# A minibinder on the strands and helix of YciH

The starting design is a three-helix minibinder that lays its first and third helices against YciH, a stress response translation initiation inhibitor from a Marinimicrobia bacterium.

Target sequence: MSNSKLVYSTDDSVCTSDEHDTGIRRDPSDQKVRLHLDRRGGGKVVSIVKGLTESPDTLNTLAKELKKGCGVGGSVKKGEILIQGNKRETIQNILLKKGYDVKLSGG

Starting design: SLEERIEESYLDNREFLLYVHPEYDPAIDRVLYEALMKVLKKAKEKGYSDEKILRELIMEFFDRMDEYIEANQ

The two are predicted to dock like this:
């Protein structure tokens, strides 16, 4: 703030807000992951992992790890990981070990 | 019984599959269910534990179905 323009280097015909995000790399700790619980009828529930900003390949790998760790089925839909049953504590533990910022929410 | 537990597990997983993929056409479900039940029965006869059948084989079957539906949407 006090030195808001070190950019005084002046010859910056270059756009300093570069687009290096084209190969998007998202640190787990920068993602605000939230674990929701949703109802699917008959007293059954689904745990939903929201807020991940990972690539599709990484999401699929995470989903396989979560399904294996929770011992239940699951899927990836619209950038979210859905896990059968109320497994939010187990999911949280796995994701915290991977460095994600994970909170229980929605309920 | 194991058969009742398999049926409950199958129905739970099928409902989850339809929750994730509401446009999935279950027209082939009965054929797949019958084939799955025969395979699971044979697995029990060959010494697979109930837990292995319920946790691994049924879950693997539905993981394959989820992947198939996802790839063909």
């Amino acid at each position: 703030m006090s030195n808001s323009k070190l950019v005084y280097s002046t010859d910056d015909s270059v756009c300093t807000s570069d687009e290096h995000d084209t190969g998007i790399r998202r640190d787990p700790s920068d993602q605000k992951v939230r674990l929701h619980l949703d109802r699917r009828g008959g007293g059954k529930v689904v745990s939903i992992v929201k807020g991940l900003t990972e690539s599709p390949d990484t999401l699929n790998t995470l989903a396989k790890e979560l399904k294996k760790g929770c011992g239940v089925g699951g899927s990836v839909k619209k950038g979210e990981i859905l896990i059968q049953g109320n497994k939010r504590e187990t999911i949280q533990n796995i994701l915290l070990k991977k460095g994600y910022d994970v909170k229980l929410s929605g309920g | 019984s194991l058969e009742e537990r398999i049926e409950e597990s199958y129905l739970d997983n099928r409902e989850f599959l339809l929750y994730v993929h509401p446009e999935y056409d279950p027209a082939i479900d009965r054929v797949l269910y019958e084939a799955l039940m025969k395979v699971l029965k044979k697995a029990k006869e060959k010494g697979y534990s109930d837990e292995k059948i319920l946790r691994e084989l049924i879950m693997e079957f539905f993981d394959r179905m989820d992947e198939y539906i996802e790839a063909n949407q």

From the binder's helix 1, Phe16, Tyr19 and Val20 cover the target's strands, while Asp12 pairs with target Lys44. From helix 3, Met59 meets a target loop, Asp63 pairs with target Lys67, and Asp66 reaches target Ser75. Residues belong to the binder unless introduced as the target's. All structures and binding effects here are computed, not measured, and may be mistaken.

## The strand face and its surroundings

Q: How does Phe16→His + Tyr19→Trp + Met59→Phe + Asp66→His affect recognition of the target?

A: Predicted recognition suffers. Originally, Phe16 nestles among target Val46, Gly74, Leu82 and Gln84, Tyr19 hydrogen-bonds to target Asp38, Met59 covers target Gly71 and Val72, and Asp66 hydrogen-bonds to target Ser75. The variant cannot be placed reliably, and no mutation can be blamed alone. The starting design remains the current lead.

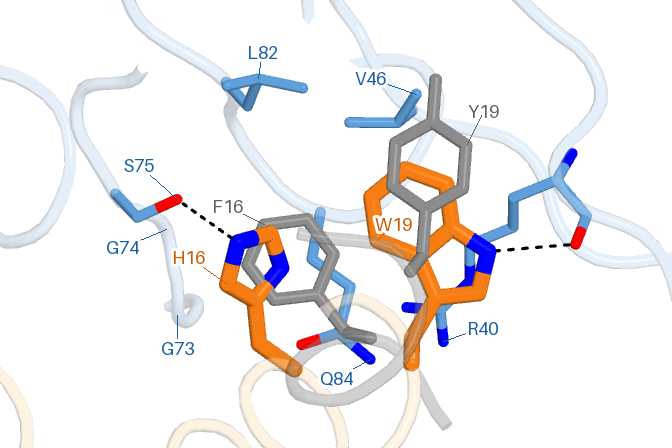
Phe16→His and Tyr19→Trp near target Arg40, Val46 and Leu82, with old side chains gray, new ones orange and target residues blue. These views use one predicted model apiece and draw its polar contacts as dashes; the discussion ignores those that don't recur across predictions.

Q: Is Tyr19→His + His21→Tyr + Pro26→Glu + Met37→Tyr a gain or a loss for binding?

A: A predicted gain, and it becomes the current lead. His19 keeps tyrosine's contact with target Arg40 but gives up target Asp38, Val46 and Leu82. Tyr21 rests against target Ser75, which the smaller histidine only grazes. Positions 26 and 37, in helix 2, make no lasting contact.

The binder also shifts: Glu23 pairs with target Lys77, Ile58 meets target Val72 and Phe62 meets target Lys67, while Phe16, Val20 and Met59 lose some packing. The benefit may come from this reseating as a whole.

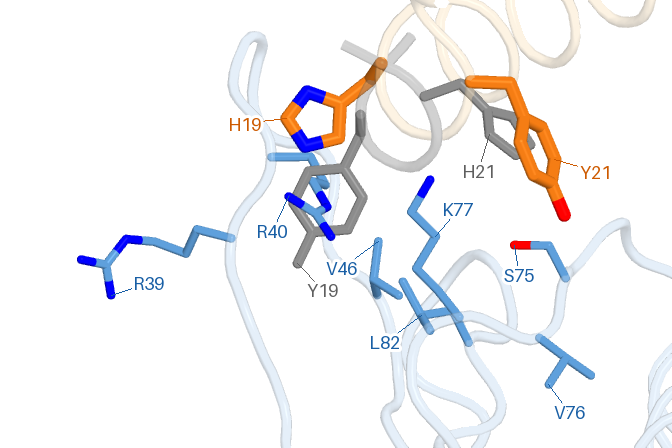
Tyr19→His and His21→Tyr near target Arg40, Ser75 and Lys77.

Q: Would Asp12→Ser + Phe62→Lys be worth keeping?

A: No, predicted binding declines sharply, with no dependable placement. Serine cannot reproduce Asp12's salt bridge to target Lys44. Phe62 lies against target Lys67, Gly73 and Gly74, where lysine would replace a flat ring with a potentially repulsive charge. Either could hurt.

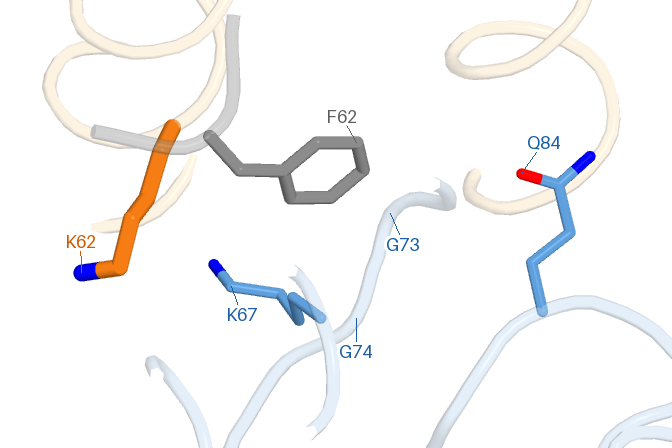
Phe62→Lys near target Lys67, Gly73 and Gly74.

Q: Should His19→Glu + Val20→Asn + Ile28→Phe + Ile58→Ala count as a gain-of-binding variant?

A: No, it loses heavily in predicted binding, and its position is uncertain. In the current lead, His19 touches target Arg40, Val20's backbone hydrogen-bonds to target Lys77, and Ile58 covers target Val72. Ile28 has no regular target partner. Alanine may be too short at 58, but this step cannot separate the causes.

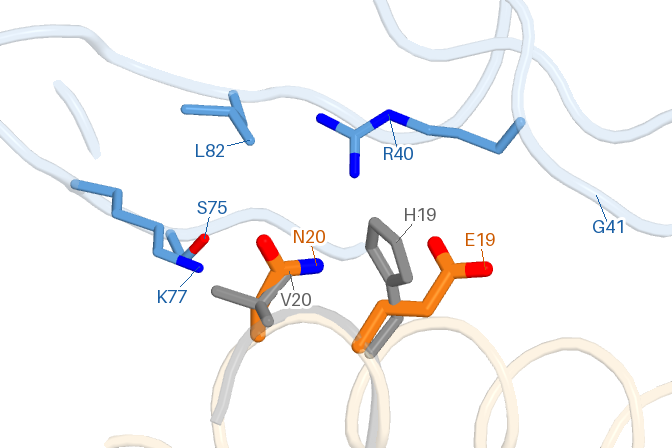
Val20→Asn and His19→Glu near target Arg40, Ser75 and Lys77.

## Helix 2 and the contact helices

Q: What does Leu32→Phe do to recognition?

A: Modelled recognition improves, and the mutation is carried forward. Neither side chain steadily touches the target, yet Phe16 regains target Leu82 and Met59 settles against target Gly71 and Val72. Meanwhile, Tyr21 leaves target Ser75 and Glu23 loses its salt bridge. Perhaps the larger ring in helix 2 adjusts how the other helices sit.

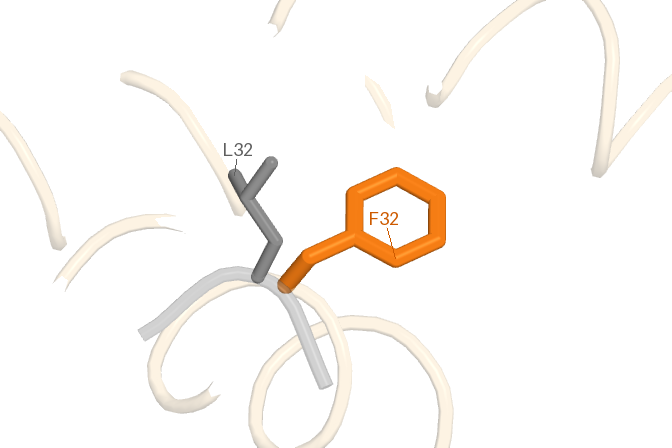
Leu32→Phe, with no target residue close enough to draw.

Q: Would you call Asp66→Ser a gain or a loss?

A: A large predicted loss. Asp66, in helix 3, now forms a salt bridge with target Lys67, and serine reduces this to a hydrogen bond. The likely cost is giving up a charge pair without adding any packing in return.

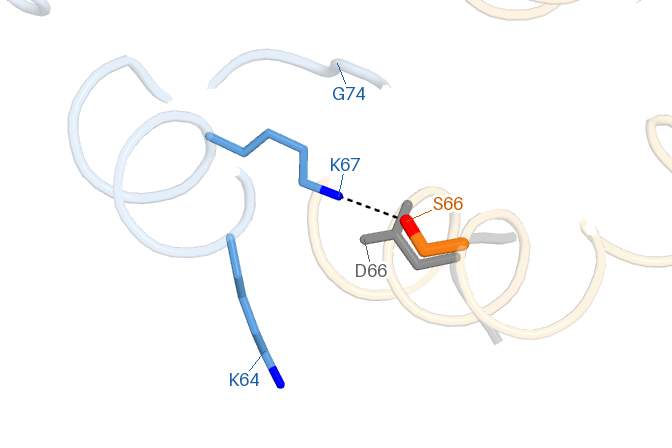
Asp66→Ser near target Lys64 and Lys67.

Q: If Glu15→Val + Phe62→Leu were adopted, would it earn its place?

A: No, computed binding falls steeply, leaving no trustworthy arrangement. Glu15 only brushes target Lys44, whereas Phe62 covers target Lys67, Gly73 and Gly74. Glycines leave flat backbone exposed, which may suit a ring better than branched leucine, though the valine could also contribute.

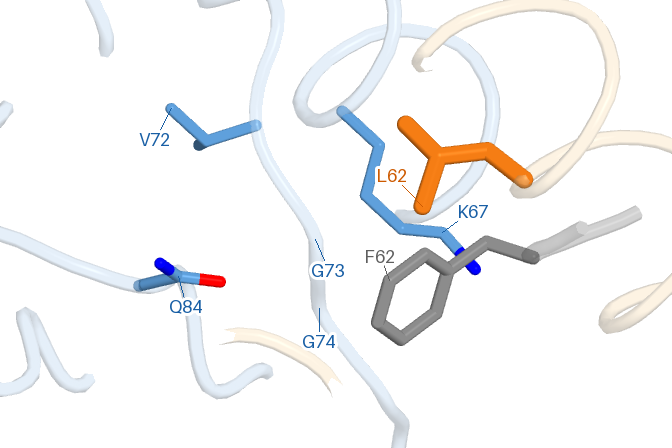
Phe62→Leu near target Lys67, Gly73 and Gly74.

Q: Does Phe16→Lys + Tyr21→Glu qualify as a gain in binding?

A: No, it is predicted to lose a great deal, and its contacts cannot be assigned. Phe16 fills the patch around target Val46 and Leu82. Tyr21, in a loop, now leans on target Lys77 and hydrogen-bonds to the backbone of target Val76. Replacing both rings with charges plausibly sacrifices packing and buries groups that prefer water.

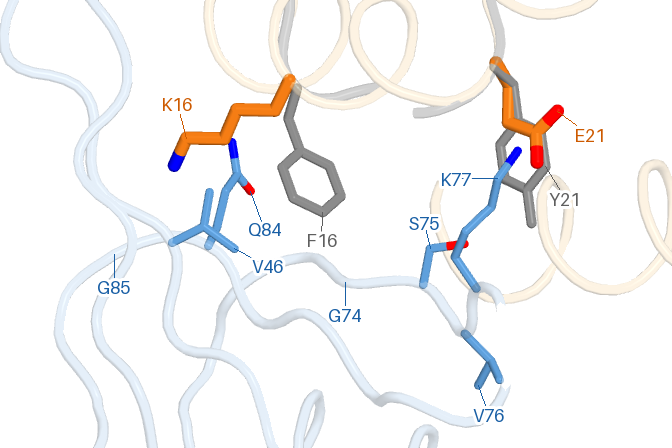
Phe16→Lys and Tyr21→Glu, overlaid on the earlier design's pose, near target Val46, Val76 and Lys77.

Q: How does recognition respond to Asp25→Glu + Lys38→Glu?

A: It improves in the prediction, making this the current lead. Neither helix 2 position holds the target before or after, so contacts do not explain the result. A more negative binder might suit this lysine-rich surface.

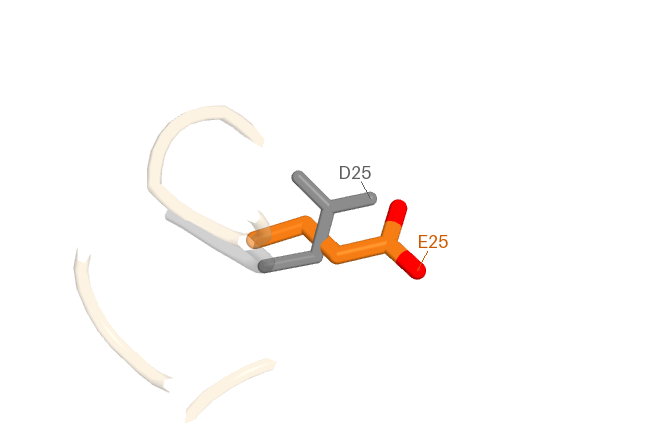
Asp25→Glu, with no target residue within drawing range.

## Helix 1 against the strands

Q: Is Asn13→Thr + Phe16→Tyr a gain or a loss, in your view?

A: By prediction, a severe loss, with no clear docking position. Asn13 hydrogen-bonds to target Gln84, which the shorter threonine may not reach. Tyrosine keeps Phe16's ring but adds a hydroxyl that could fit poorly near target Val46 and Leu82.

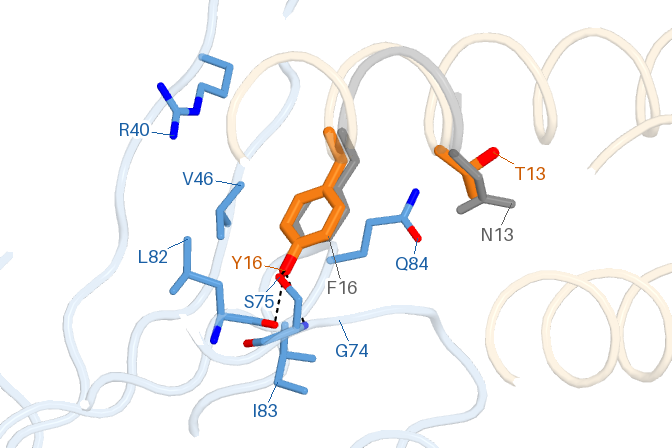
Phe16→Tyr and Asn13→Thr near target Val46, Leu82 and Gln84.

Q: Would Leu17→Lys be worth adopting?

A: No, expected binding drops greatly, and the variant has no convincing placement. Leu17 only skims target Ser75, so direct contact explains little. Leucine may instead support the binder's own packing beside Phe16, a job poorly suited to a charge.

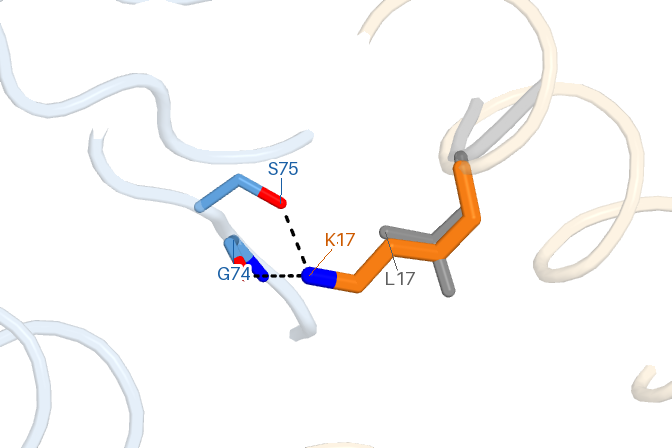
Leu17→Lys near target Gly74 and Ser75.

Q: Should Phe16→Arg + His19→Gln + Tyr21→His + Phe62→Leu be considered a gain?

A: No, modelled binding is far poorer, and the new contacts are unresolved. The mutations remove Phe16 from the strand patch and Phe62 from the target's glycines, while altering the partners of target Arg40 and Val76. Lost aromatic packing is a reasonable suspect.

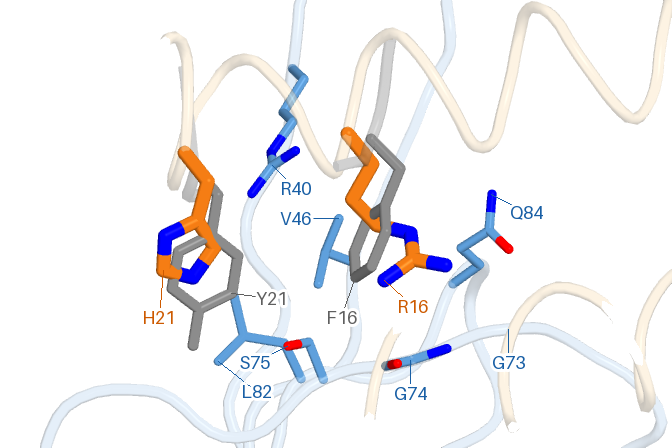
Phe16→Arg and Tyr21→His, overlaid on the earlier design's pose, near target Val46, Ser75 and Leu82.

## Helix 3 against the target's helix

Q: What effect does Val31→Ile + Asp66→Leu have on recognition?

A: Predicted recognition improves, and both mutations join the current lead. Position 31 stays off the interface. Leu66 trades aspartate's salt bridge for packing against target Ala63, Lys64, Ser75 and Val76, plus a backbone hydrogen bond to target Asn60. Asp63 takes over the pairing with target Lys67 and touches target Lys64. Met59's backbone gains a hydrogen bond to target Lys67, while Arg55 loses one to target Lys68. Leucine probably fills a partly nonpolar niche, although it is not tested alone.

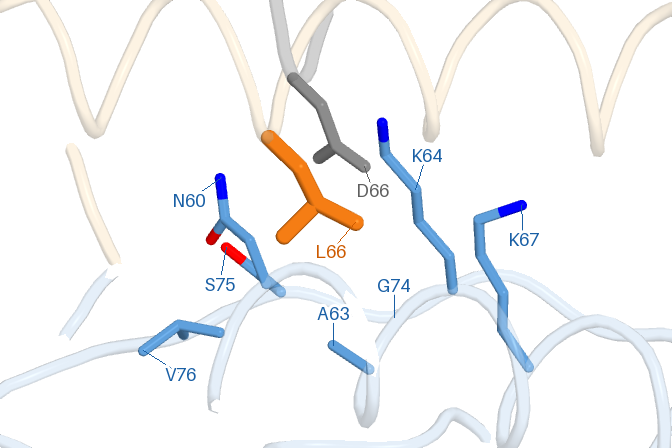
Asp66→Leu near target Asn60, Ala63, Lys64 and Val76.

Q: Does His19→Glu + Phe62→Asn come out as a gain or a loss?

A: A major computed loss, without a reliable bound arrangement. Glutamate might seem a natural partner for target Arg40, which His19 touches, but any attraction fails to rescue the pair. Small, polar asparagine probably cannot cover target Lys67, Gly73 and Gly74 as Phe62 does.

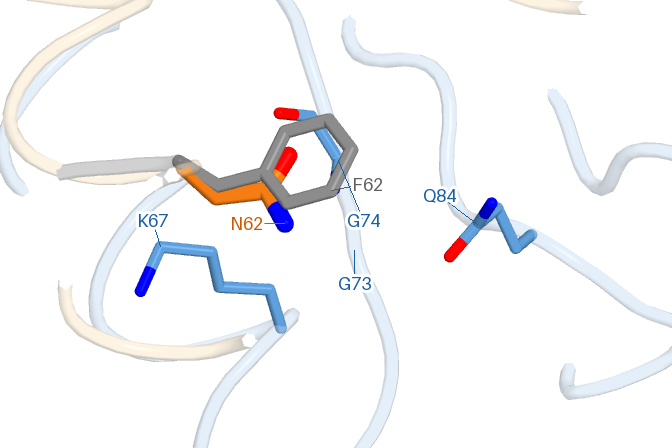
Phe62→Asn, overlaid on the earlier design's pose, near target Lys67, Gly73 and Gly74.

Q: Is Glu15→Asp + Leu17→Phe + Met59→Val + Leu66→Asp worth retaining?

A: No, predicted binding declines steeply, and the binder's position is in doubt. Shorter side chains may break Glu15's present salt bridge to target Lys44 and Met59's reach across target Lys67, Lys68, Gly71 and Val72. Leu66's packing is also at stake, and a ring at 17, on the fringe of the interface, could crowd its neighbours.

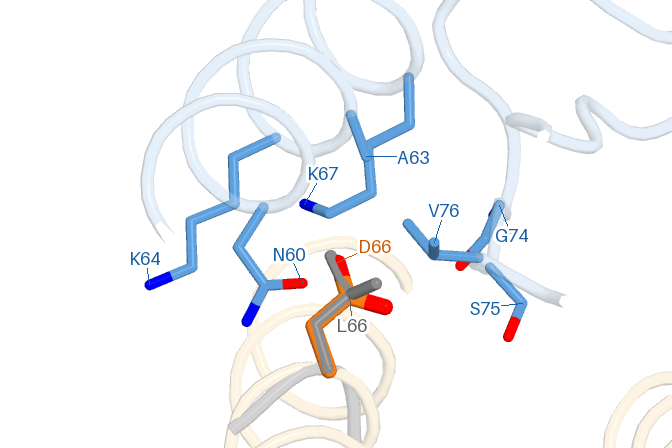
Leu66→Asp, overlaid on the earlier design's pose, near target Ala63, Lys64 and Val76.

Q: Should Asp12→Asn + Asn13→His + Tyr48→Leu + Leu66→Asp count as a gain?

A: No, it loses much of its predicted binding. Asn12 hydrogen-bonds to target Lys44, which Asp12 by now only grazes, His13 keeps the bond to target Gln84, and loop position 48 has no consistent contact. Asp66 recovers its salt bridge to target Lys67 but forfeits leucine's packing, while Met59, Phe62 and Asp63 lose contacts with the target's helix. This suggests that helix 3 loosens.

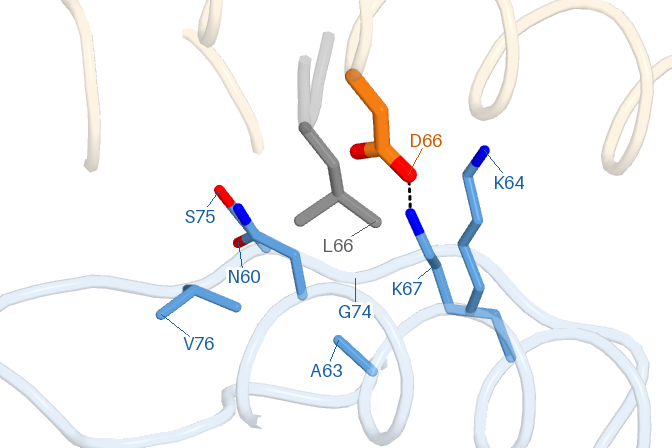
Leu66→Asp near target Ala63, Lys64 and Lys67.

## The whole interface

The best design is the one completed by Val31→Ile + Asp66→Leu, and it is predicted to bind far better than the start, with a confidently modelled interface. It also carries Tyr19→His + His21→Tyr + Asp25→Glu + Pro26→Glu + Leu32→Phe + Met37→Tyr + Lys38→Glu.

Final design: SLEERIEESYLDNREFLLHVYPEYEEAIDRIFYEALYEVLKKAKEKGYSDEKILRELIMEFFDRMLEYIEANQ

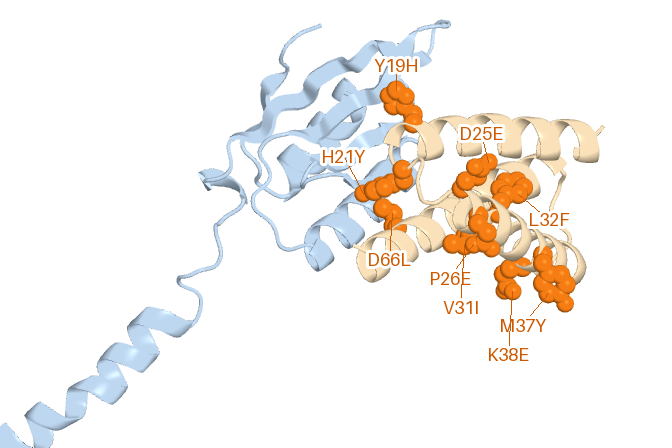
The final complex, with the target pale blue, the binder pale orange and side chains that differ from the start as orange spheres.

The predictions favor nonpolar rings at the centre: Phe16 against target Val46 and Leu82, and Phe62 over target Gly73 and Gly74. Beside them, they favor hydrophobic Ile58 and Met59 at target Val72, and Leu66 between the target's helix and strand. Around the rim, Asn13 and Tyr21 supply hydrogen bonds, His19 and Val20 meet target Arg40 and Lys77, and acidic Glu15, Asp63 and Glu67 pair with target Lys44, Lys67 and Lys64. Behind the interface, Phe32 helps predicted binding.

The predictions disfavor lysine at 17 and serine at 66, each tested alone. They also disfavor every variant that replaces Phe16 or Phe62, or returns Leu66 to aspartate, though those mutations always come with others.